Designing a minibinder against a bacterial SnoaL-like domain-containing protein

Target sequence: MQTSASTLEQLLLEHALAQTLIRYATACDTRNWDLLQQVFAPDCTTVYGGRYLCEGVAKVRRMISTHLDGCGPTQHLLGNLEVDVDDPARPRSRIQVRAVHQGLGPRSHLRYDAIGFYEDEWMQLPAGWRIQKRSMTMLLEIGDRSVLQPAA

Starting binder sequence: MNVRVRFRNGRTVYILEVDDDASFAEITAQAQELGKIVLAQAEDEGLTAEEIYRIQIAVVKKDDPDEDSPYLSYFAEDGEIRKGVPV

Here is the predicted structure of the unmutated complex.
Amino acid sequence: MQTSASTLEQLLLEHALAQTLIRYATACDTRNWDLLQQVFAPDCTTVYGGRYLCEGVAKVRRMISTHLDGCGPTQHLLGNLEVDVDDPARPRSRIQVRAVHQGLGPRSHLRYDAIGFYEDEWMQLPAGWRIQKRSMTMLLEIGDRSVLQPAA
Amino acid sequence: MNVRVRFRNGRTVYILEVDDDASFAEITAQAQELGKIVLAQAEDEGLTAEEIYRIQIAVVKKDDPDEDSPYLSYFAEDGEIRKGVPV
């Protein structure tokens, strides 16, 4: 049974996590990679697609930027956020993502879409909540993977 | 072709070192050429699907040879080597 204070605390937590997840999407879609330091903990760990393992925010930034900097317009649309506070020091969340990508320049006729979800474990730092552990699960991909390539 | 083999985190990782100015197309061609060799060897050795799934070709550049932070990665999918996509 939750009290009114407990319910309010969860609503505020969900809002803070959602704002941080939106910041991730903004970082990607505007290529503003410095924002990732306001999304991930410095010593985070991530696994994308069960295969891309990164330790530390610098390596996550490097992995993502080398695949998005060569894209044309992109949009990471997030939704259906679920938050689990069984361990309030390390809340967990799940959010669905639809990431669409258009090819750049000569590849502008090509598209690559990834549909899936992020599962995140969070920690609170002095500057706010940050992702400590992330996995990305791809449920569906549509199009041409060559859209995702480094800048020329 | 400059290749090194590492065993990390339960994976067999083939480090493919490329010139700093190699284009994406050149890198992909080299990774696919190496991949044909690697997958043929895996078949000859009777590796399981799980062992093949754990194979990685990790591309590094000569001026940034950090094997823990490869420039690009390629993985076995459906009997072929395909570029990884981390989205």
């Amino acid at each position: 049974m939750q009290t009114s204070a407990s319910t309010l605390e969860q609503l505020l937590l969900e809002h803070a996590l959602a704002q941080t997840l939106i910041r991730y999407a903004t970082a990607c879609d505007t290529r503003n990679w410095d924002l990732l330091q306001q999304v991930f903990a410095p010593d985070c760990t991530t696994v994308y697609g069960g295969r891309y393992l990164c330790e530390g925010v610098a390596k996550v930034r490097r992995m993502i930027s080398t695949h998005l900097d060569g894209c044309g317009p992109t949009q990471h649309l997030l939704g259906n956020l679920e938050v689990d506070v069984d361990d309030p020091a390390r809340p967990r969340s799940r959010i669905q993502v639809r990431a669409v990508h258009q090819g750049l320049g000569p590849r502008s006729h090509l598209r690559y879409d990834a549909i899936g979800f992020y599962e995140d474990e969070w920690m609170q730092l002095p500057a706010g909540w940050r992702i400590q552990k992330r996995s990305m699960t791809m449920l569906l991909e549509i199009g041409d993977r060559s859209v995702l390539q480094p800048a020329a | 072709m400059n290749v090194r083999v590492r065993f990390r985190n339960g994976r067999t990782v083939y480090i493919l070192e490329v010139d700093d100015d190699a284009s994406f197309a050149e890198i992909t061609a080299q990774a696919q050429e190496l991949g044909k060799i690697v997958l043929a060897q895996a078949e000859d050795e009777g590796l399981t699907a799980e062992e093949i799934y754990r194979i990685q070709i990790a591309v590094v550049k000569k001026d940034d040879p950090d094997e823990d932070s490869p420039y690009l990665s390629y993985f076995a999918e459906d009997g072929e080597i395909r570029k990884g996509v981390p989205v």

All structures and outcomes here come from computed predictions, and no affinity is measured.

1. Problem: The starting binder is the current lead. What happens with the swaps F to R at position 7 and R to M at position 11? Solution: The predicted effect is positive, and this design becomes the current lead. On the binder's second strand, R11 sits near the similarly charged target R51, whereas neutral M11 rests against it. Binder N9 also gains contact with target L53. Position 7 has no stable target contact in either form. Relief of repulsion may contribute, but the swaps' effects cannot be separated.

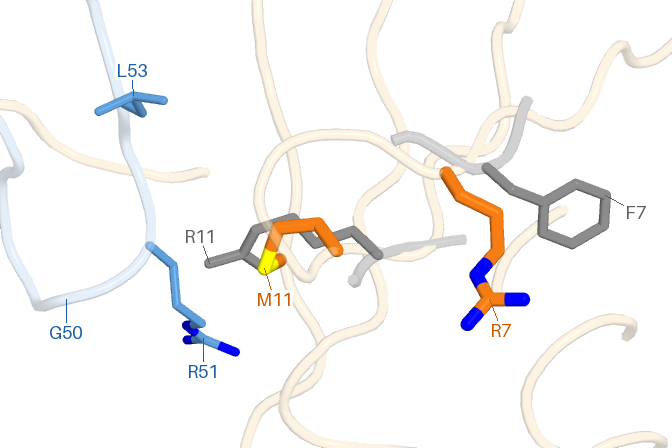
R to M at position 11 and F to R at position 7, with old side chains gray, new ones orange, and target G50, R51 and L53 blue. Only one of the repeated predictions is pictured each time, with dashes for its possible hydrogen bonds; the text follows the consensus of the predictions, so the two can differ.

2. Problem: What does P to V at position 86, in the binder's tail, do? Solution: The prediction is essentially unchanged, so the current lead stays. Valine keeps proline's contacts with target Y48, M63 and H67 and also reaches Y52 and I64. Other contacts shift, with binder V85 leaving target L148, so gains and losses may cancel.

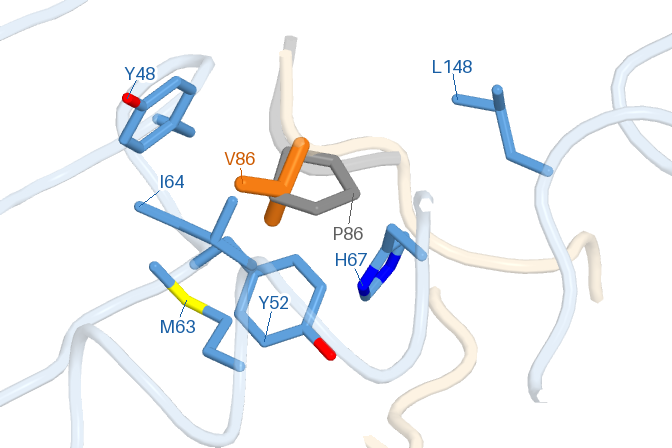
P to V at position 86, with target Y48, Y52, M63, I64 and H67.

3. Problem: How does R to Y at position 82, on the fifth strand, fare? Solution: The swap is expected to reduce affinity and is dropped. Binder R82 lies near the positive target R145, while tyrosine only grazes that residue. Removing a like charge might seem helpful, so these contacts do not explain the result.

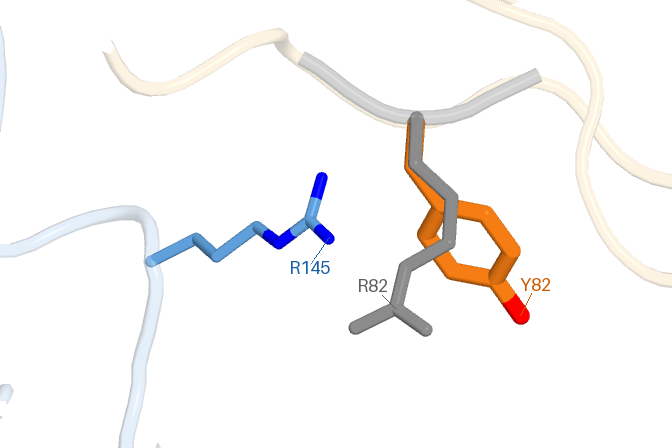
R to Y at position 82, beside target R145.

4. Problem: What follows from F to H at position 75 with E to D at position 77, both on the fourth strand? Solution: The modelled interface deteriorates sharply, and neither is kept. Binder F75 lies against target R51 and Y52, but the smaller, more polar histidine retains only R51. Binder D77 preserves the salt bridges to target R51 and R145, while binder L72 and G84 lose contact with target H67. Lost aromatic packing is a plausible cause, though the shorter acid may also matter.

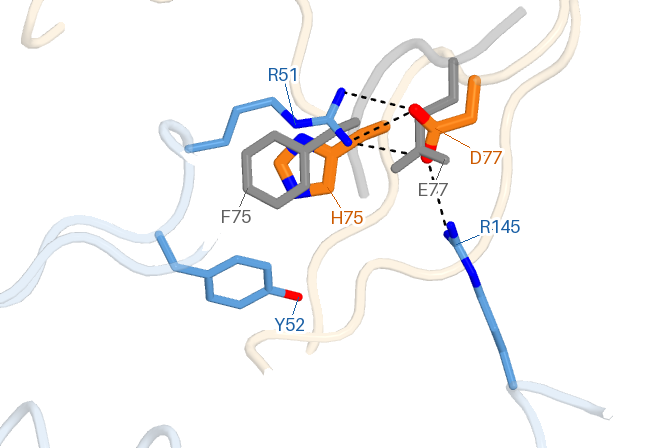
F to H at position 75 and E to D at position 77, with target R51, Y52 and R145.

5. Problem: A design combines F to H at position 24 and Y to L at position 53, one in each helix. What is the outcome? Solution: The predicted effect is negative, and the current lead stands. Binder H24 still touches target Q149 and P150, adding a hydrogen bond to the P150 backbone. Binder L53 keeps tyrosine's packing and backbone hydrogen bond with target R51. The cost may be indirect, since binder M11, G84 and V87 lose contacts with target R51, H67 and H101, respectively.

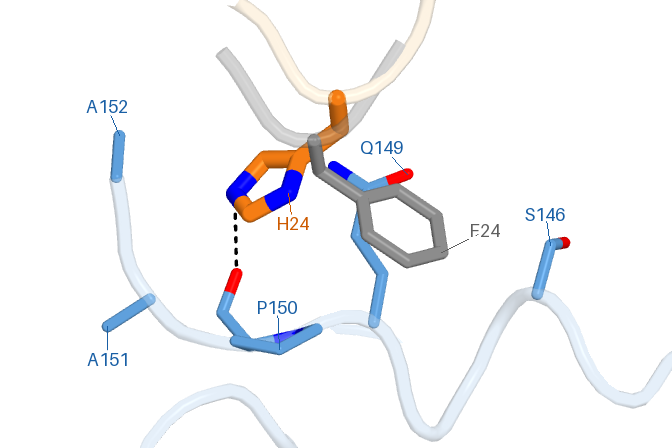
F to H at position 24, near target Q149 and P150.

6. Problem: What is the effect of N to K at loop position 9? Solution: Expected affinity stays about level, and the swap is not adopted. Lysine touches target L53 as asparagine does and adds a salt bridge to target E55. That charge pair may barely repay the cost of displacing water and ordering a flexible side chain.

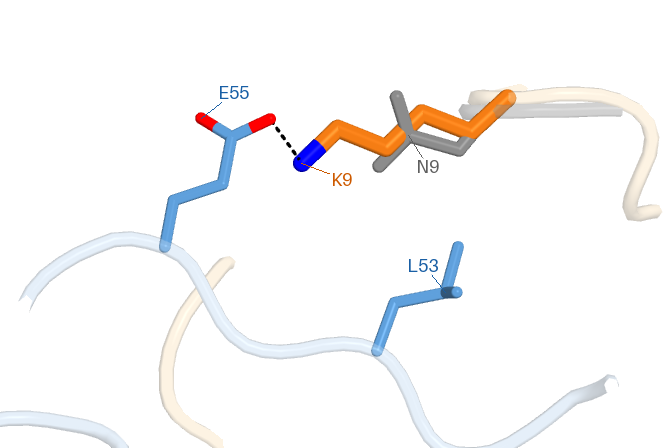
N to K at position 9, with target L53 and E55.

7. Problem: How does the interface respond to K to L at position 83, on the fifth strand? Solution: The modelled interface improves, making this design the current lead. Leucine gives up lysine's hydrogen bonds to the backbone of target R145 and L148, keeps its own backbone bond to R145, and settles against target H67. Elsewhere, binder Y53 and R54 gain hydrogen bonds to the backbone of target G49 and G50, and binder R82 pairs with target E141. Binder L72 and G84 lose their H67 contacts. A nonpolar side chain probably suits the histidine ring, and the wider adjustments may help too.

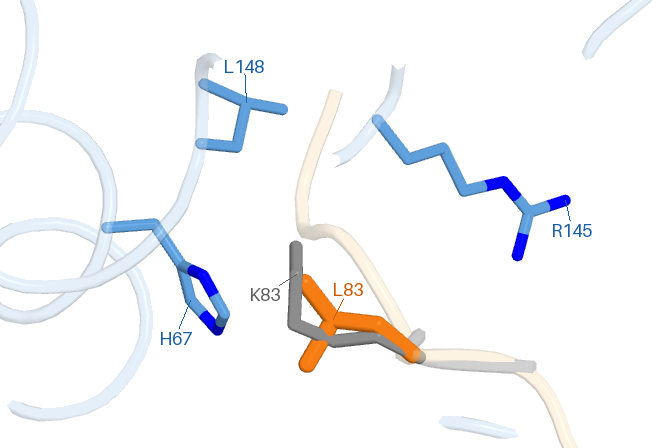
K to L at position 83, with target H67, R145 and L148.

8. Problem: What does R to K at position 82 do? Solution: The predicted effect is neutral, so arginine stays. In the current lead, binder R82 forms a salt bridge with target E141 and leans on target R145, whereas lysine merely brushes R145. The bridge therefore seems dispensable. Comparison with tyrosine in design 3 suggests that positive charge or flexibility matters more.

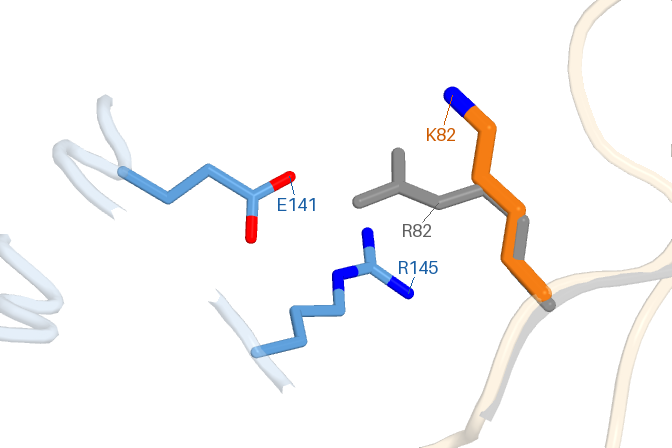
R to K at position 82, with target E141 and R145.

9. Problem: What results from F to W at position 75 together with V to K at position 85, in the tail? Solution: This pair is expected to reduce affinity greatly and is discarded. Binder W75 still meets target R51 and Y52. Binder V85 nestles among target Y112, R145 and L148, but lysine leaves Y112 and L148 for M138 and a salt bridge with E141, close to the positive R145. Charge in a partly nonpolar site, extra bulk at position 75, or both could be responsible.

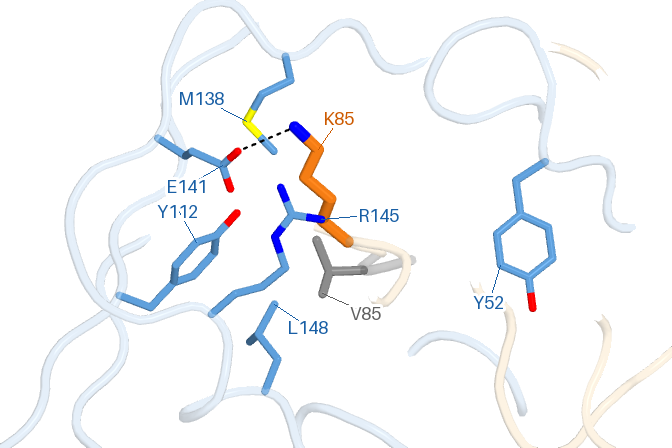
V to K at position 85, with target Y112, M138, E141, R145 and L148.

10. Problem: How do the loop swaps N to F at position 9 and P to F at position 70 fare together? Solution: The modelled interface deteriorates, and both are set aside. Binder F9 loses asparagine's contact with target L53, while position 70 only skims target R62 in either form. Binder S69 also leaves target K59, and binder R82 leaves target E141 and R145. The added rings apparently find no useful packing, and losing proline may loosen its loop.

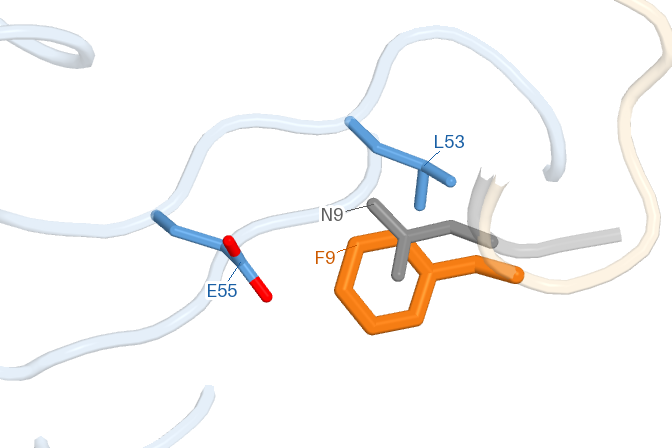
N to F at position 9, with target L53 and E55.

11. Problem: With binder L83 now in place, what does N to K at position 9 do? Solution: The prediction again hardly moves, and the current lead is retained. Contact with target L53 persists, and binder K9 and R8 both form salt bridges to target E55. Charge pairing here appears to add little.

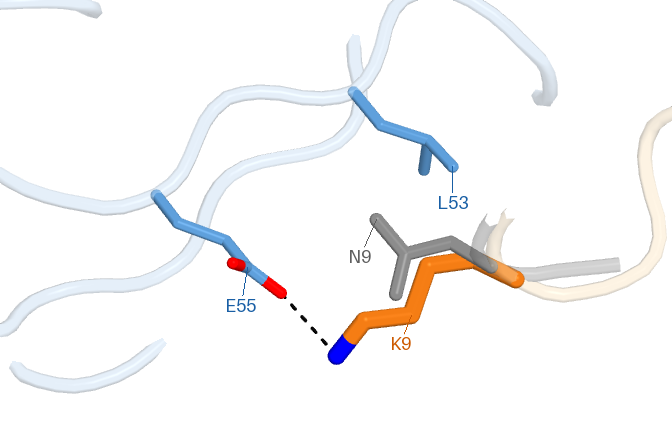
N to K at position 9, beside target L53 and E55.

12. Problem: What comes of L to M at position 72 plus F to W at position 75, both on the fourth strand? Solution: The predicted effect is negative, so neither carries forward. Methionine keeps leucine's contact with target P150, but tryptophan holds only target R51 and loses Y52. Binder M11, S73 and L83 also part from target R51, Y52 and H67, respectively. The larger ring may disturb nearby packing, although its effect is not isolated.

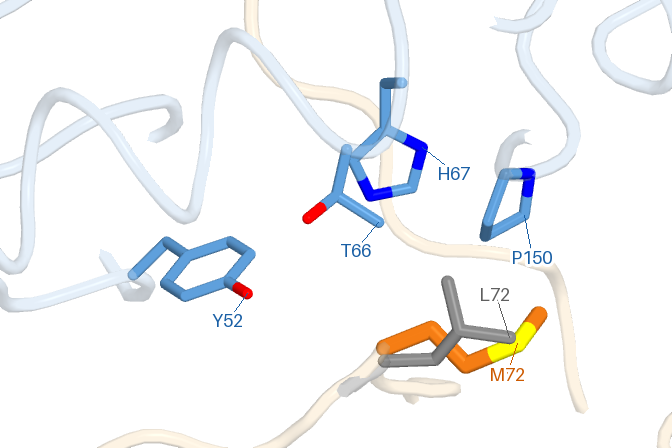
L to M at position 72, with target Y52, T66, H67 and P150.

13. Problem: What happens with M to R at position 11 and K to E at position 36, the latter in the first helix? Solution: Predicted affinity is much the same, and the current lead stays. Where binder M11 rests against target R51, arginine now hydrogen-bonds to the R51 backbone and touches target L53. Position 36 makes no lasting target contact either way. Arginine can evidently be accommodated in this setting, which cautions against explaining design 1 by repulsion alone.

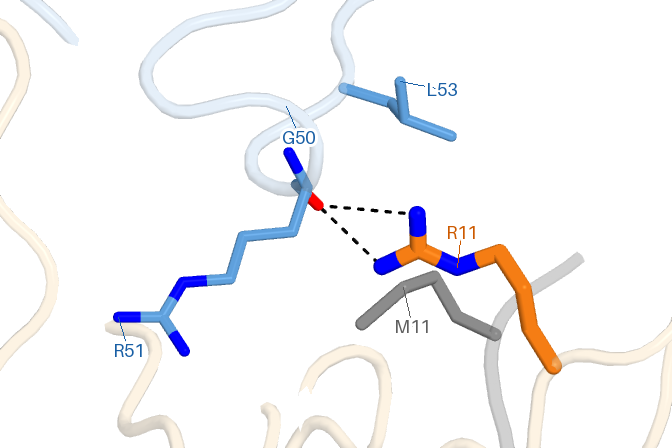
M to R at position 11, with target G50, R51 and L53.

14. Problem: How does N to D at position 9 affect the design? Solution: The modelled interface holds steady, and asparagine is retained. Aspartate preserves contact with target L53 while sitting near the negative target E55. Since lysine is also neutral in effect, this position seems largely indifferent to charge.

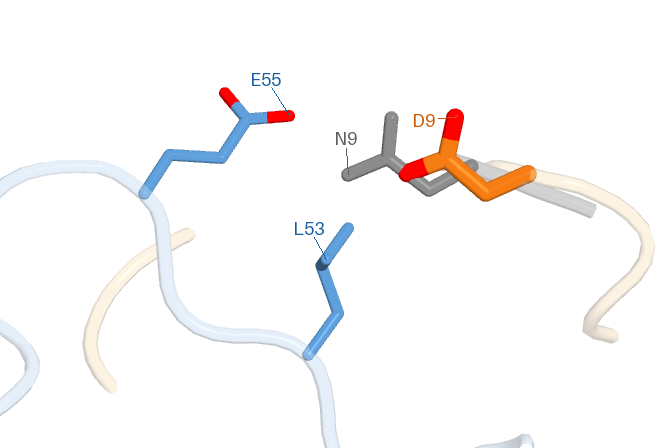
N to D at position 9, with target L53 and E55.

15. Problem: What is the outcome of Y to H at position 53 with V to Y at position 85? Solution: The swaps are expected to reduce affinity and are not kept. Histidine maintains the contacts with target R51 but loses the hydrogen bond to the target G49 backbone. Binder Y85 touches target R145 without valine's contacts to Y112 and L148. Tyrosine may be too large for valine's niche, though either swap could contribute.

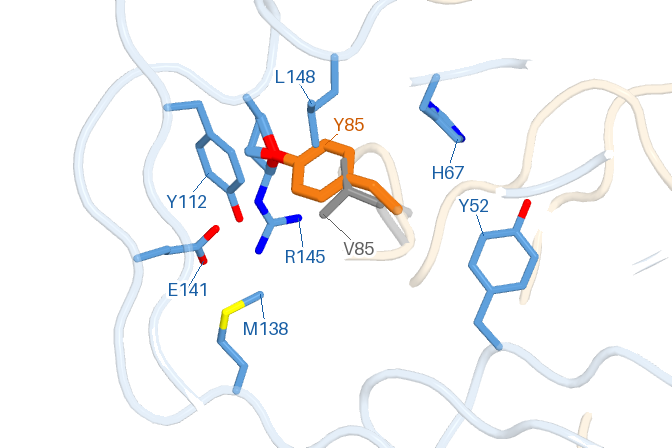
V to Y at position 85, with target Y112, R145 and L148.

16. Problem: What follows from F to Y at position 75 and V to F at position 85? Solution: The predicted effect is negative, leaving the current lead in place. Binder Y75 still lies against target R51 and Y52, and binder F85 keeps valine's partners while adding target M138. Binder R82 loses its bridge to target E141, but design 8 tolerates that loss. The contacts offer no clear explanation.

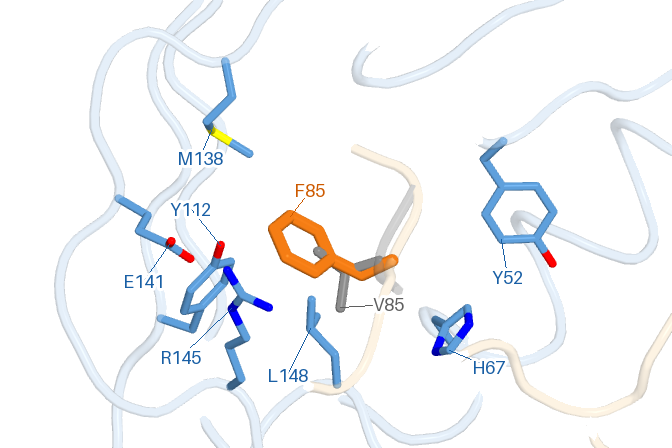
V to F at position 85, with target Y112, M138, R145 and L148.

17. Problem: How does Y to H at position 53 fare alongside S to I at position 73, on the fourth strand? Solution: Little change in affinity is expected, and the current lead remains. Isoleucine touches target Y52 as serine does. Binder H53 keeps its hold on target R51, although the hydrogen bonds to target G49 and G50 disappear. Those bonds seem optional, which points tentatively to position 85 as the difficulty in design 15.

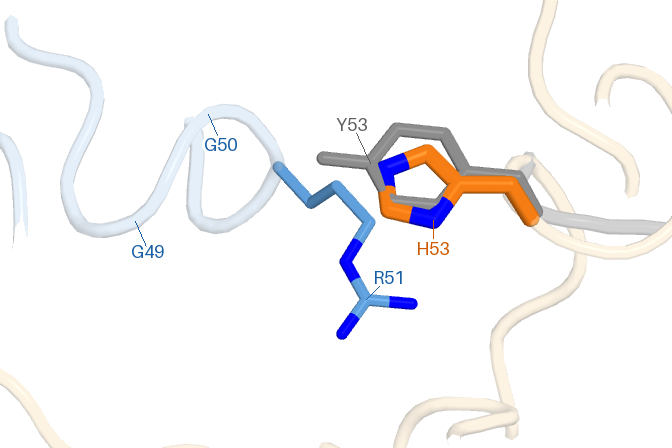
Y to H at position 53, with target G49, G50 and R51.

The best design overall is design 7, carrying F to R at position 7, R to M at position 11 and K to L at position 83. Together these swaps are expected to enhance affinity greatly over the start, and the interface is predicted with confidence.

Final binder sequence: MNVRVRRRNGMTVYILEVDDDASFAEITAQAQELGKIVLAQAEDEGLTAEEIYRIQIAVVKKDDPDEDSPYLSYFAEDGEIRLGVPV

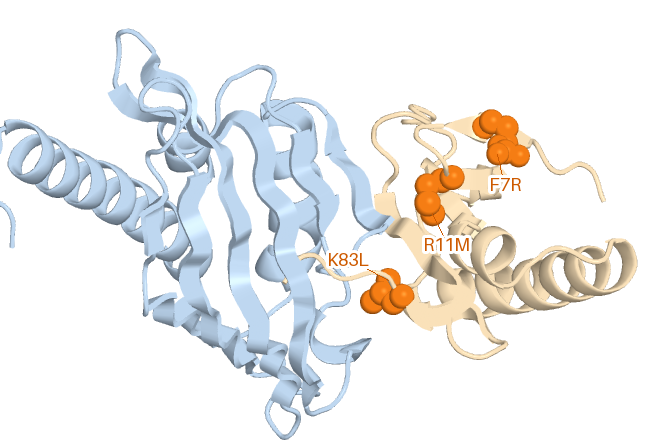
The final complex, with the target pale blue, the binder pale orange and the side chains that differ from the start as orange spheres.

The predictions favor a binder whose fourth and fifth strands and tail supply closely fitted nonpolar side chains. Leucine at position 83, against target H67, is the only improvement traced to a single swap. Phenylalanine appears best suited to position 75, against target R51 and Y52, and compact valine to position 85, among target Y112, R145 and L148. Every design replacing either fares worse, although each contains another swap.

Around this core, the modelled interface uses binder F24, Y71 and L72 to cover target P150, and backbone hydrogen bonds from binder Y53 and A76 to hold target R51. Acidic binder residues meet the target's arginines, D64 pairing with R62 and E77 with R51 and R145. Binder position 82 accepts arginine or lysine, position 86 proline or valine, and position 9 asparagine, lysine or aspartate.

The predictions argue against H, W or Y at position 75, lysine or aromatic rings at position 85, and tyrosine at position 82. They also disfavor the combinations of binder H24 with L53 and F9 with F70. Extra salt bridges to target E55 bring no predicted benefit, suggesting that side-chain fit matters more here than added charge pairs.